Editing a nanobody against a Bacillaceae ferredoxin

Our target was a ferredoxin from Bacillaceae, with this sequence: MGGQMAIGSSLLHTVQHCEATCEHMVTHLIGLPHDDRRDVQILLVRDCADMCTLMAKYLARDSFFSKALANSCAYVCEQCALECSKFPDQMSQNCAQVCQHCAQACRAFAA

The starting nanobody, numbered sequentially along its chain, was: DVQLVESGGGSVQAGGSLRLSCAASGRTVSFGISAWFRQAPGKEREFVVAILGYNGLKSYADSVKGRFTISVDNAKDTVYLQMNSLKPEDTAVYYCAALAIDDDTGEPSDYWGLGTQVTVSS

In silico complex, binder last:
Amino acid sequence: MGGQMAIGSSLLHTVQHCEATCEHMVTHLIGLPHDDRRDVQILLVRDCADMCTLMAKYLARDSFFSKALANSCAYVCEQCALECSKFPDQMSQNCAQVCQHCAQACRAFAA
Amino acid sequence: DVQLVESGGGSVQAGGSLRLSCAASGRTVSFGISAWFRQAPGKEREFVVAILGYNGLKSYADSVKGRFTISVDNAKDTVYLQMNSLKPEDTAVYYCAALAIDDDTGEPSDYWGLGTQVTVSS
């Protein structure tokens, strides 16, 4: 267990995993035949991935605004998790859990 | 192993109410998301409701909004679905689902119950 970056590294890993999971989910969805029921899911996983990318940058440099961003990142991840949970396929369920976990971690960090 | 067990299903007349329960048996896991799905004969499984365990945010299918309420009793590791103003089209097998992180391995897992029958007669 390391020095100054250990706590930030743990949340950093969590947000980076969420970003990658959401990017994978988007890539999967756009490769399927078009399904209007997935349009909101696609939009939310894109936004979640973007928020997680910025969150990772702020955590890496100990930005003064990391806690404020973490609340916004958590909100987007919560909405993404709820939307993904509507779809019973394994990939959507996994994405939902990853996003929920990330949201919870961001909320804990911002508290 | 964690096993989800639904209960509270049964037959009821239209306009009636039922309360479904979903309890985890076996070792305790931290549930991140709990959900109910349902499946009528000859149809695909459809989403009913989901709840985030840590803050209680909920999302309902439009067909049940205002009539169904999900809740969680963390002390009992039990998820409830209160179903009011039931209609014949609510007839289905109701499945409890939970998404959790395994406390021992840290791996995400999804768990499904075997289902409980709800029958609503006119």
């Amino acid at each position: 267990m390391g020095g100054q970056m250990a706590i930030g590294s743990s949340l950093l890993h969590t947000v980076q995993h969420c970003e990658a999971t959401c990017e994978h989910m988007v890539t999967h969805l756009i490769g399927l035949p078009h399904d209007d029921r997935r349009d909101v899911q696609i939009l939310l996983v894109r936004d979640c991935a973007d928020m997680c990318t910025l969150m990772a940058k702020y955590l890496a440099r100990d930005s003064f605004f990391s806690k404020a961003l973490a609340n916004s990142c958590a909100y987007v991840c919560e909405q993404c998790a709820l939307e993904c949970s509507k779809f019973p396929d394994q990939m959507s369920q996994n994405c939902a859990q990853v996003c929920q976990h990330c949201a919870q971690a961001c909320r804990a960090f911002a508290a | 192993d964690v096993q989800l067990v639904e209960s509270g299903g049964g037959s009821v007349q239209a306009g009636g109410s039922l309360r479904l329960s979903c309890a985890a048996s076996g070792r305790t896991v931290s549930f991140g998301i709990s959900a109910w799905f349902r499946q009528a004969p000859g149809k695909e499984r459809e989403f009913v409701v989901a709840i985030l365990g840590y803050n209680g945010l909920k999302s309902y299918a439009d067909s049940v909004k205002g009539r169904f309420t999900i809740s969680v009793d963390n002390a009992k590791d039990t998820v409830y679905l209160q179903m009011n103003s039931l209609k014949p089209e609510d007839t289905a097998v109701y499945y409890c689902a939970a998404l959790a992180i395994d406390d021992d391995t840290g791996e995400p897992s999804d768990y499904w119950g075997l289902g409980t029958q709800v029958t609503v007669s006119s």

Every structure and outcome here is a model's prediction, plausible but never checked by measurement.

We began with Gly32Leu, which was likely a large setback. This CDR1 glycine had only grazed the target's Gln97 and Gln100, and with leucine the model found no convincing way to dock the binder. The loop may have needed glycine's small size or its backbone freedom. The starting design remained the running best.

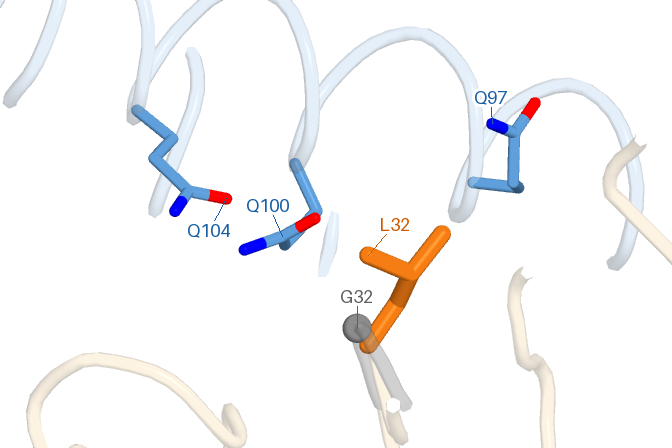
Gly32Leu near the target's Gln97, Gln100 and Gln104, with the old side chain gray, the new one orange and target residues blue. Here and below, any dashes link polar atoms that lie close in one sampled model; the text goes by what most predictions agree on, which may be fewer bonds.

The second step combined Gly32Ile, Lys58Val, Ser59Asp and Leu99His, and next to the running best this variant was predicted to bind far worse. In CDR2, Ser59 had rested on the target's Leu82 and Lys58 had brushed it, while Leu99 in CDR3 had lain against the target's Gln93 and Gln97. No reliable complex emerged. Bulk at position 32 was again a suspect, but we could not assign blame, and all four edits were dropped.

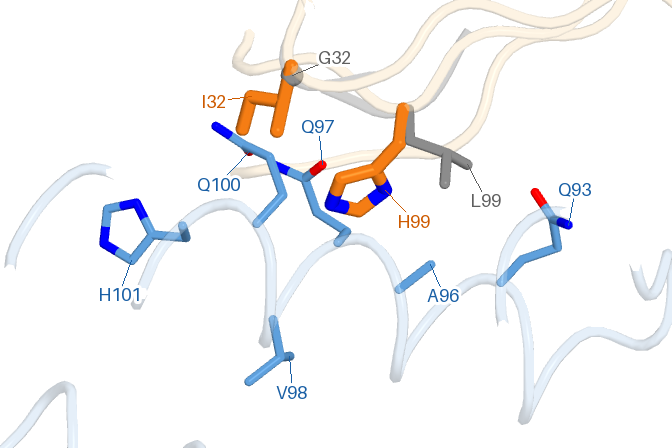
Leu99His and Gly32Ile, overlaid on the earlier pose, near the target's Gln93, Gln97 and Gln100.

When we put Tyr54Ile into the binder, predicted affinity fell sharply. This CDR2 tyrosine had hydrogen-bonded to the target's Glu78 and spread across Glu78, Gln100, Ala103, Gln104 and Arg107. Isoleucine has neither the broad ring nor the hydroxyl, which may be why the model could no longer place the binder with confidence. Tyrosine stayed.

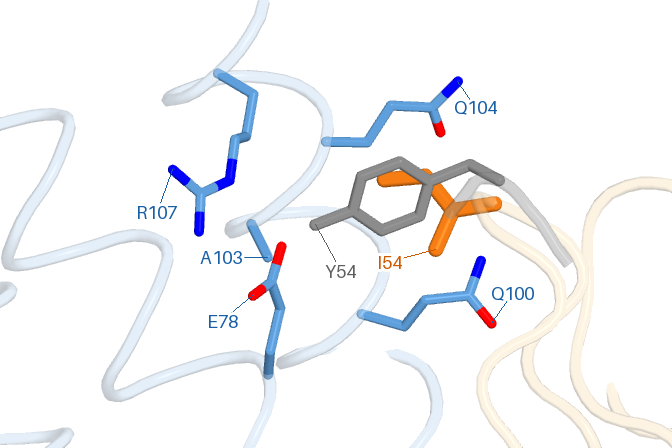
Tyr54Ile beside the target's Glu78, Gln100, Gln104 and Arg107.

Carrying Leu52Phe, the binder was improved in predicted binding over the running best. Leucine at this CDR2 position had touched the target's Glu78 and Leu82. Phenylalanine kept both and reached Ala81 and Gln100, plausibly covering more of the helical surface. The framework's Phe37 also picked up the target's Phe87 and Gln93, although the binder's Tyr54 gave up packing against Glu78, Ala103 and Arg107. This variant became the running best.

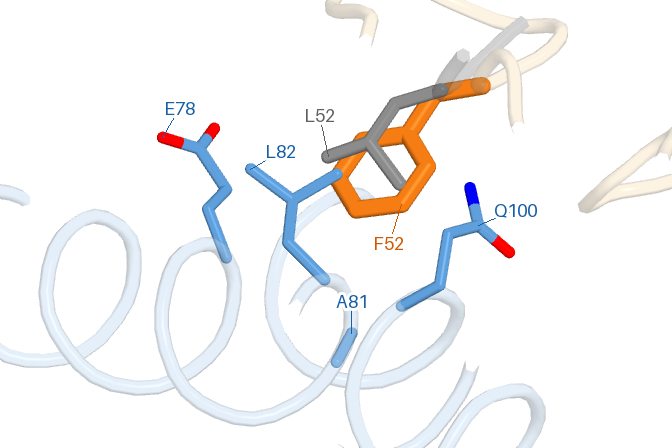
Leu52Phe among the target's Glu78, Ala81, Leu82 and Gln100.

With Asp110Pro included, the binder was expected to underperform the running best by a wide margin. The CDR3 aspartate had hydrogen-bonded to the target's Gln90, and the proline variant had no dependable pose. Proline removes the polar side chain and constrains the backbone, and either could have mattered. We kept aspartate.

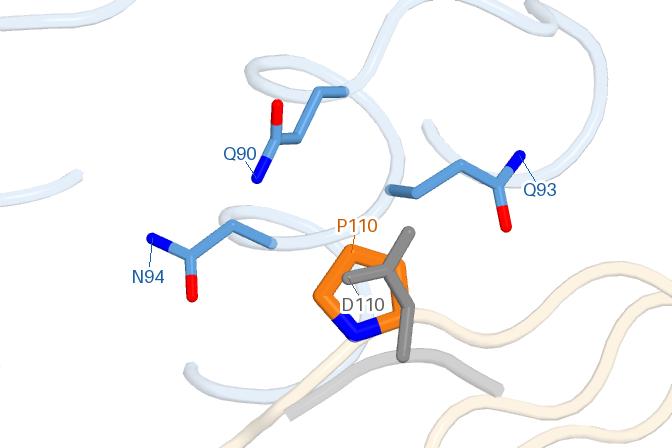
Asp110Pro near the target's Gln90, Gln93 and Asn94.

After Gly32Ala, Phe52Arg, Tyr54Gln and Leu57Asp together, the binder showed a large loss in predicted affinity, and the model could not settle on a complex. The binder's Phe52 and Leu57 had both lain against the target's Glu78 and Leu82. The edits put charges on that leucine's greasy surface, set an aspartate near the glutamate and removed the ring at position 54. Any of these, or the loss of glycine, might have hurt, and none was kept.

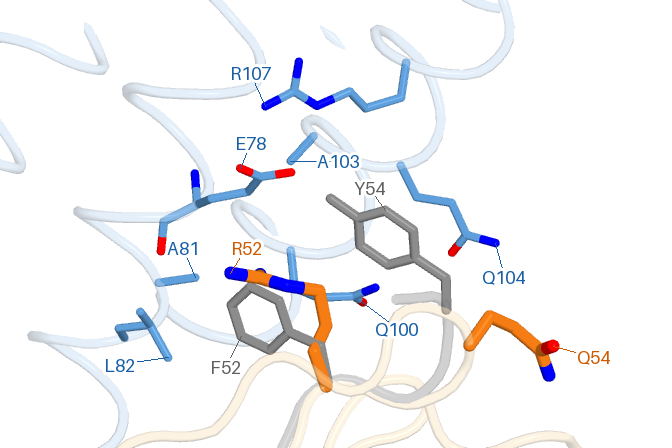
Phe52Arg and Tyr54Gln, overlaid on the earlier pose, near the target's Glu78, Leu82 and Gln100.

The seventh step returned to Tyr54Ile, now alongside Phe52, and it was likely a severe setback. Here the tyrosine had packed only on the target's Gln100 and Gln104, while still hydrogen-bonding to Glu78. Even so, isoleucine left no credible pose, suggesting that the neighboring phenylalanine could not cover for it. The edit was discarded.

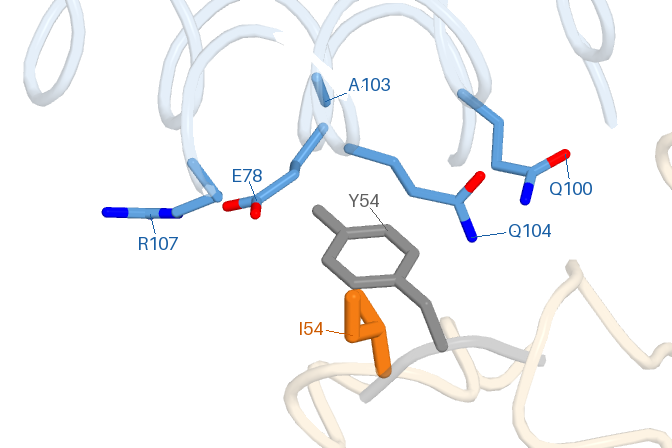
Tyr54Ile with the target's Glu78, Gln100 and Gln104.

Next to the running best, the Leu99Gln variant was modelled as binding much worse. Leucine had packed against the target's Gln93 and Gln97, and with glutamine the docking became uncertain. You might think a polar residue would suit such neighbors, but glutamines have nonpolar stems, and this spot seemed to prefer a hydrophobic partner for them. Leucine stayed.

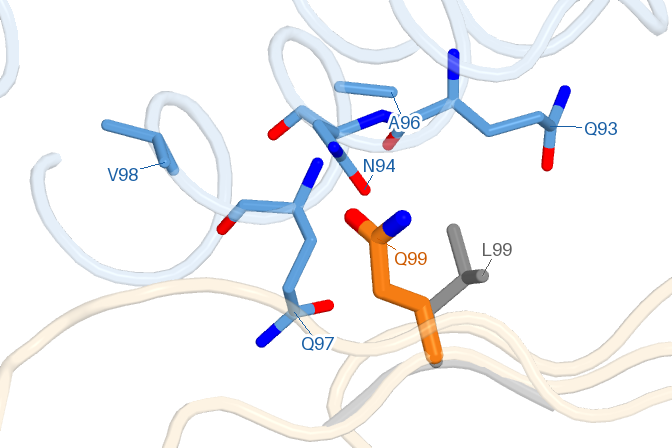
Leu99Gln, overlaid on the earlier pose, beside the target's Gln93 and Gln97.

When we put Val29Ser into the binder, predicted affinity rose. Neither valine nor serine made steady contact with the target from this CDR1 position. Elsewhere, the backbone of the binder's Ile33 gained a hydrogen bond to the target's Gln97, while the binder's Phe37 lost its contact with Gln93. Perhaps the loop settled differently, but the contacts offered no direct explanation. Ser29 joined the running best.

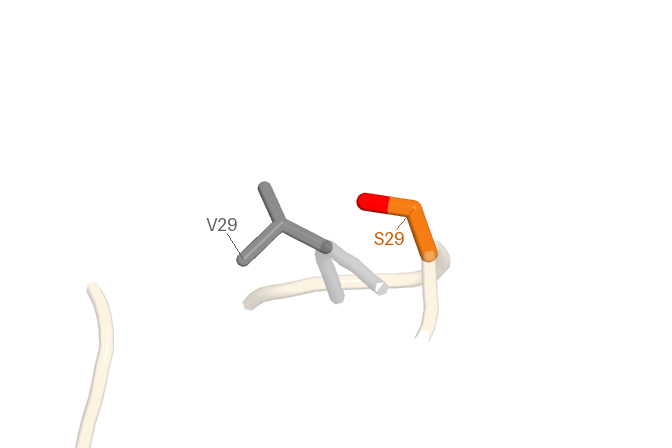
Val29Ser, with no target residue close enough to be drawn.

Carrying Gly106Leu, the binder was improved in computed binding. This CDR3 glycine had hardly reached the target's His17, whereas leucine packed against both His13 and His17. Histidine rings offer flat faces to a nonpolar side chain, so leucine probably made use of surface that glycine had left bare. We carried it forward.

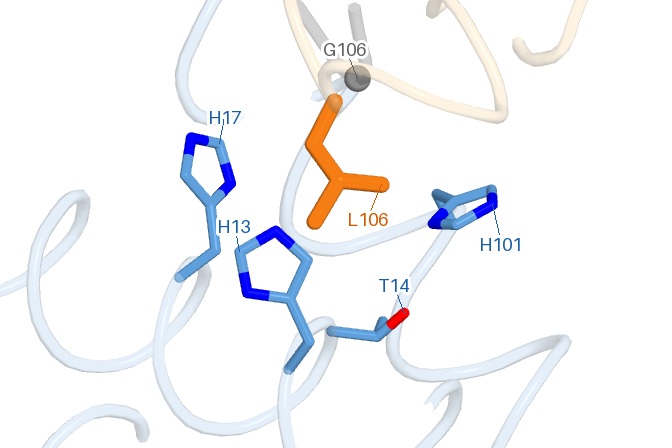
Gly106Leu near the target's His13, Thr14, His17 and His101.

With Leu106Val in place, the binder was expected to fall far short of the running best. Yet valine still touched the target's His13 and His17, and even added a backbone hydrogen bond to His17, so the contacts did not explain the loss. Being shorter and branched nearer the backbone, valine may have fitted less comfortably. Leucine was retained.

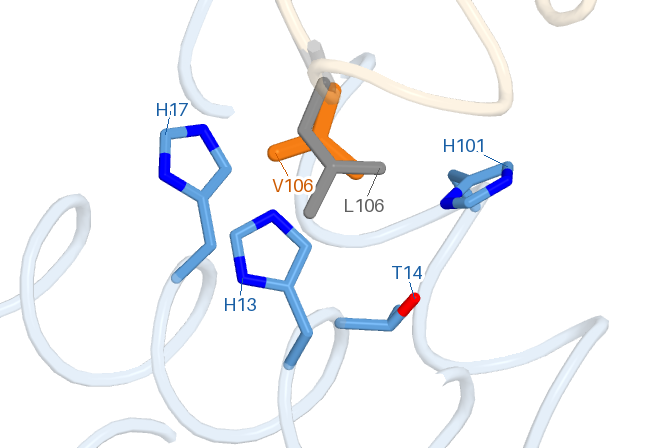
Leu106Val beside the target's His13 and His17.

After Tyr54Thr, the binder showed a steep loss in predicted affinity. Tyrosine had hydrogen-bonded to the target's Glu78 and packed on Gln100, Gln104 and Arg107. Threonine bonded to Gln100 instead and packed only on Gln104. Elsewhere in the binder, Ile33 lost its backbone bond to Gln97 and Leu57 came away from Glu78, though Phe37 regained Gln93. A hydroxyl was apparently not enough without the ring's reach and breadth, so tyrosine stayed.

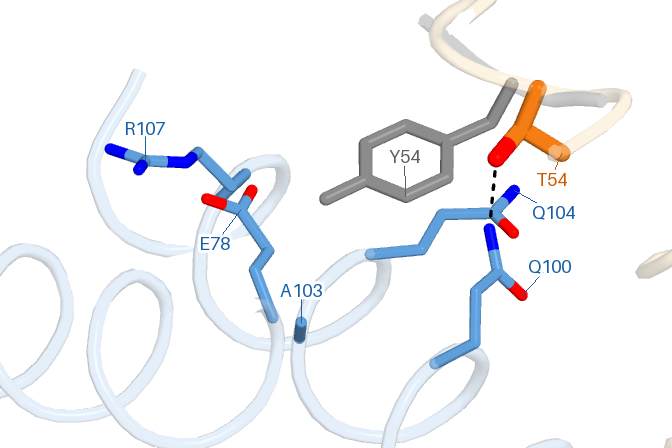
Tyr54Thr among the target's Glu78, Gln100, Gln104 and Arg107.

Pro108His was likely a major setback. This CDR3 proline had nestled against the target's Asn94, Gln97 and Val98, and histidine gave no trustworthy complex. Proline's compact ring may both have fitted that surface and held the loop in shape. The running best was unchanged.

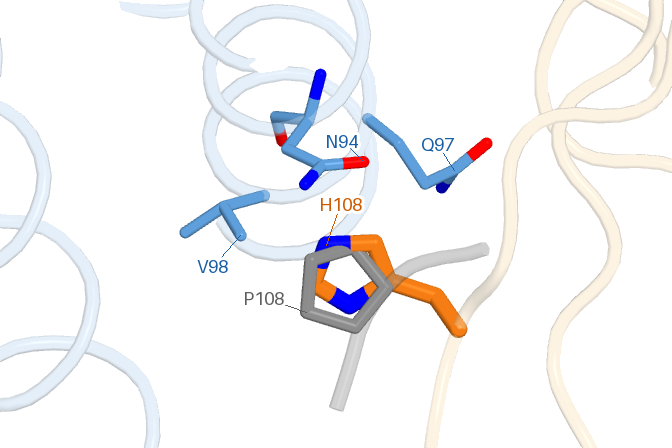
Pro108His, overlaid on the earlier pose, near the target's Asn94, Gln97 and Val98.

The next step brought Gly32Leu, Ile33His, Asp103Leu and Pro108Gln, and this variant was predicted to bind far worse than the running best. The binder's Ile33 had packed on the target's Ala96 and Gln100, while its Asp103, in CDR3, had only skimmed His101. The model found no secure placement. Gly32Leu had been damaging on its own and Pro108 had looked sensitive, so we learned little about the other two edits. All were set aside.

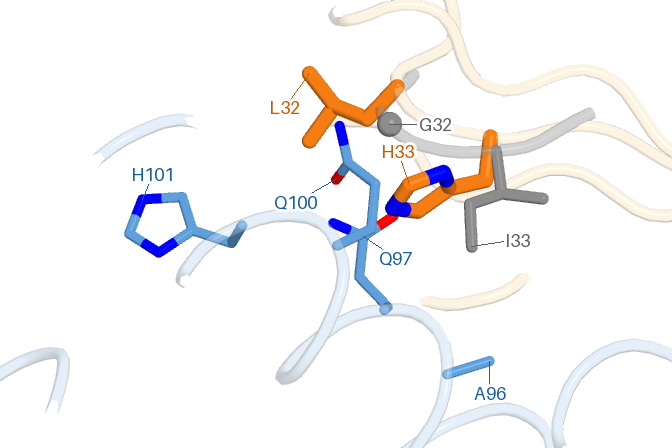
Ile33His and Gly32Leu, overlaid on the earlier pose, near the target's Ala96, Gln97 and Gln100.

When we put in Tyr54Trp, Leu106Trp, Pro108Ile and Ser109Lys, predicted affinity dropped heavily, and no clear pose remained. The binder's Ser109 had barely met the target's Asn94, but the other three residues had all been well engaged. Larger side chains may have crowded those fits, though no single edit could be blamed. We kept none.

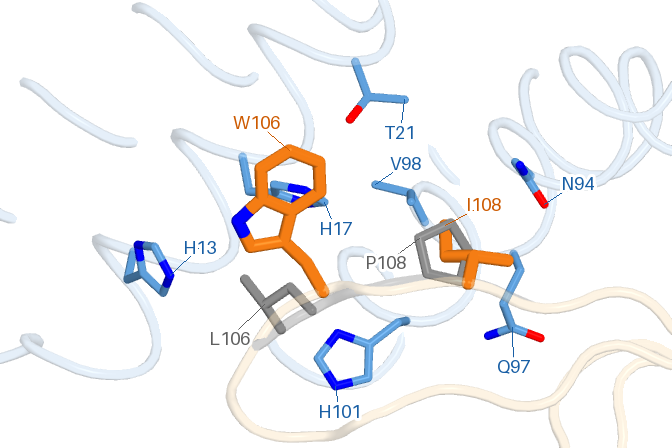
Leu106Trp and Pro108Ile, overlaid on the earlier pose, near the target's His13, His17, Gln97 and Val98.

Carrying Phe52Leu, Leu99Met, Asp103Pro and Asp110Ser, the binder was improved in predicted binding. The restored Leu52 touched the target's Glu78, Leu82 and Gln100, giving up Ala81. Met99 kept a hydrophobic side chain against Gln93 and Gln97, and Pro103 made no steady contact. Ser110 still packed on Gln93, and now hydrogen-bonded to it, where aspartate had bonded to Gln90.

Meanwhile, the binder's Tyr54 recovered its packing on Glu78 and Ala103, and its Asn55 gained a hydrogen bond to Glu78, although Ile33 lost its backbone bond to Gln97. The smaller residue at 52 may have let CDR2 sit closer, but the credit belonged to the set as a whole. All four edits entered the running best.

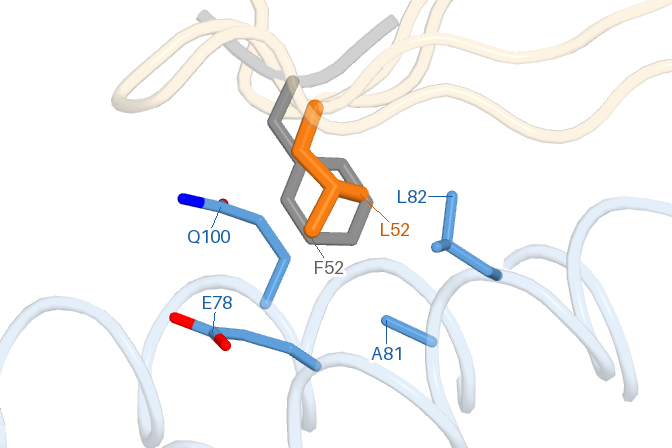
Phe52Leu among the target's Glu78, Ala81, Leu82 and Gln100.

With Ala100Ser included, the binder was expected to track the running best closely. This CDR3 residue hydrogen-bonded to the target's Gln97 through its backbone, which alanine and serine did alike. The extra hydroxyl seemed to add nothing, and alanine stayed.

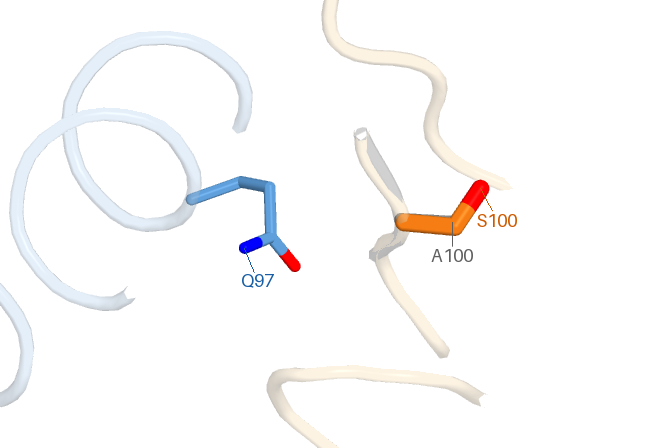
Ala100Ser beside the target's Gln97.

After Lys58Thr, the binder showed rough parity in predicted affinity with the running best. Both residues only brushed the target's Leu82, so length and charge probably mattered little here. We kept lysine.

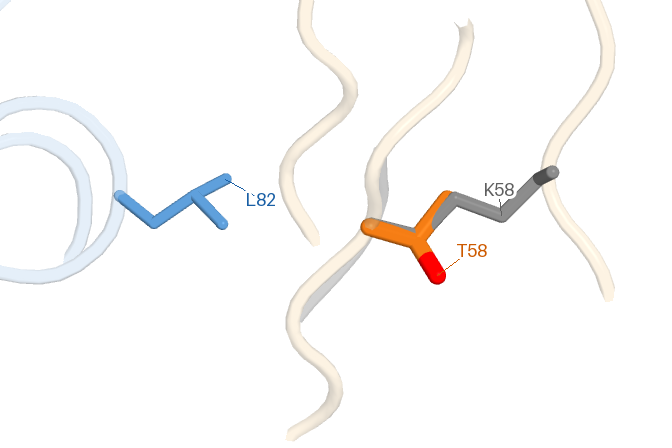
Lys58Thr near the target's Leu82.

The best design overall was therefore the one from the sixteenth step. It differed from the start by Val29Ser, Leu99Met, Asp103Pro, Gly106Leu and Asp110Ser, had a confidently modelled interface, and was predicted to bind far better.

Its sequence was: DVQLVESGGGSVQAGGSLRLSCAASGRTSSFGISAWFRQAPGKEREFVVAILGYNGLKSYADSVKGRFTISVDNAKDTVYLQMNSLKPEDTAVYYCAAMAIDPDTLEPSSYWGLGTQVTVSS

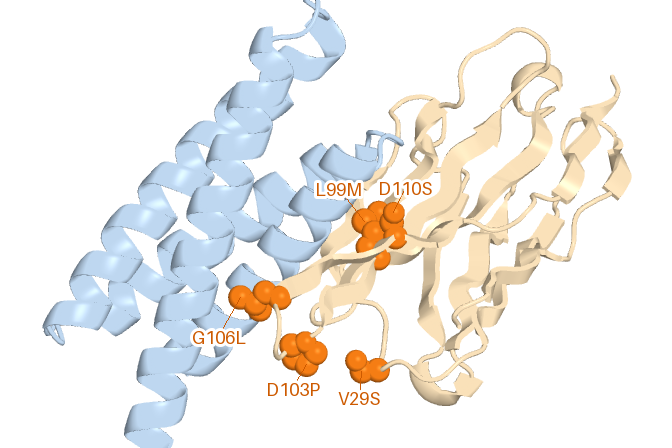
The whole final complex, with the target pale blue, the binder pale orange and side chains that differ from the start as orange spheres.

So what did this target want from a binder? Across its mostly helical face, the predictions favored nonpolar packing with a few well-placed hydrogen bonds. Around the target's Glu78 and Leu82, that meant tyrosine at binder position 54, supported by Asn55 and Leu57, and leucine or phenylalanine at 52. Around the target's Gln93 to Val98, it meant leucine or methionine at 99, proline at 108 and a small polar residue at 110. It also meant glycine at 32, whose backbone, like that of Ala100, bonded to the target's Gln97 in the final model. The target's His13 and His17 favored leucine at 106.

The binder's Ile33 and Ile101 added packing, as did framework residues Phe37, Phe47 and Trp112 around the target's Ser85 to Gln93, and its Glu44 formed a salt bridge with the target's Arg37. None of those was tested alone. Serine was favored over valine at 29, away from the interface, while 58 and 100 each tolerated a swap. The predictions argued against bulk at 32, replacing Tyr54 or Pro108, a polar residue at 99, valine at 106 and proline at 110.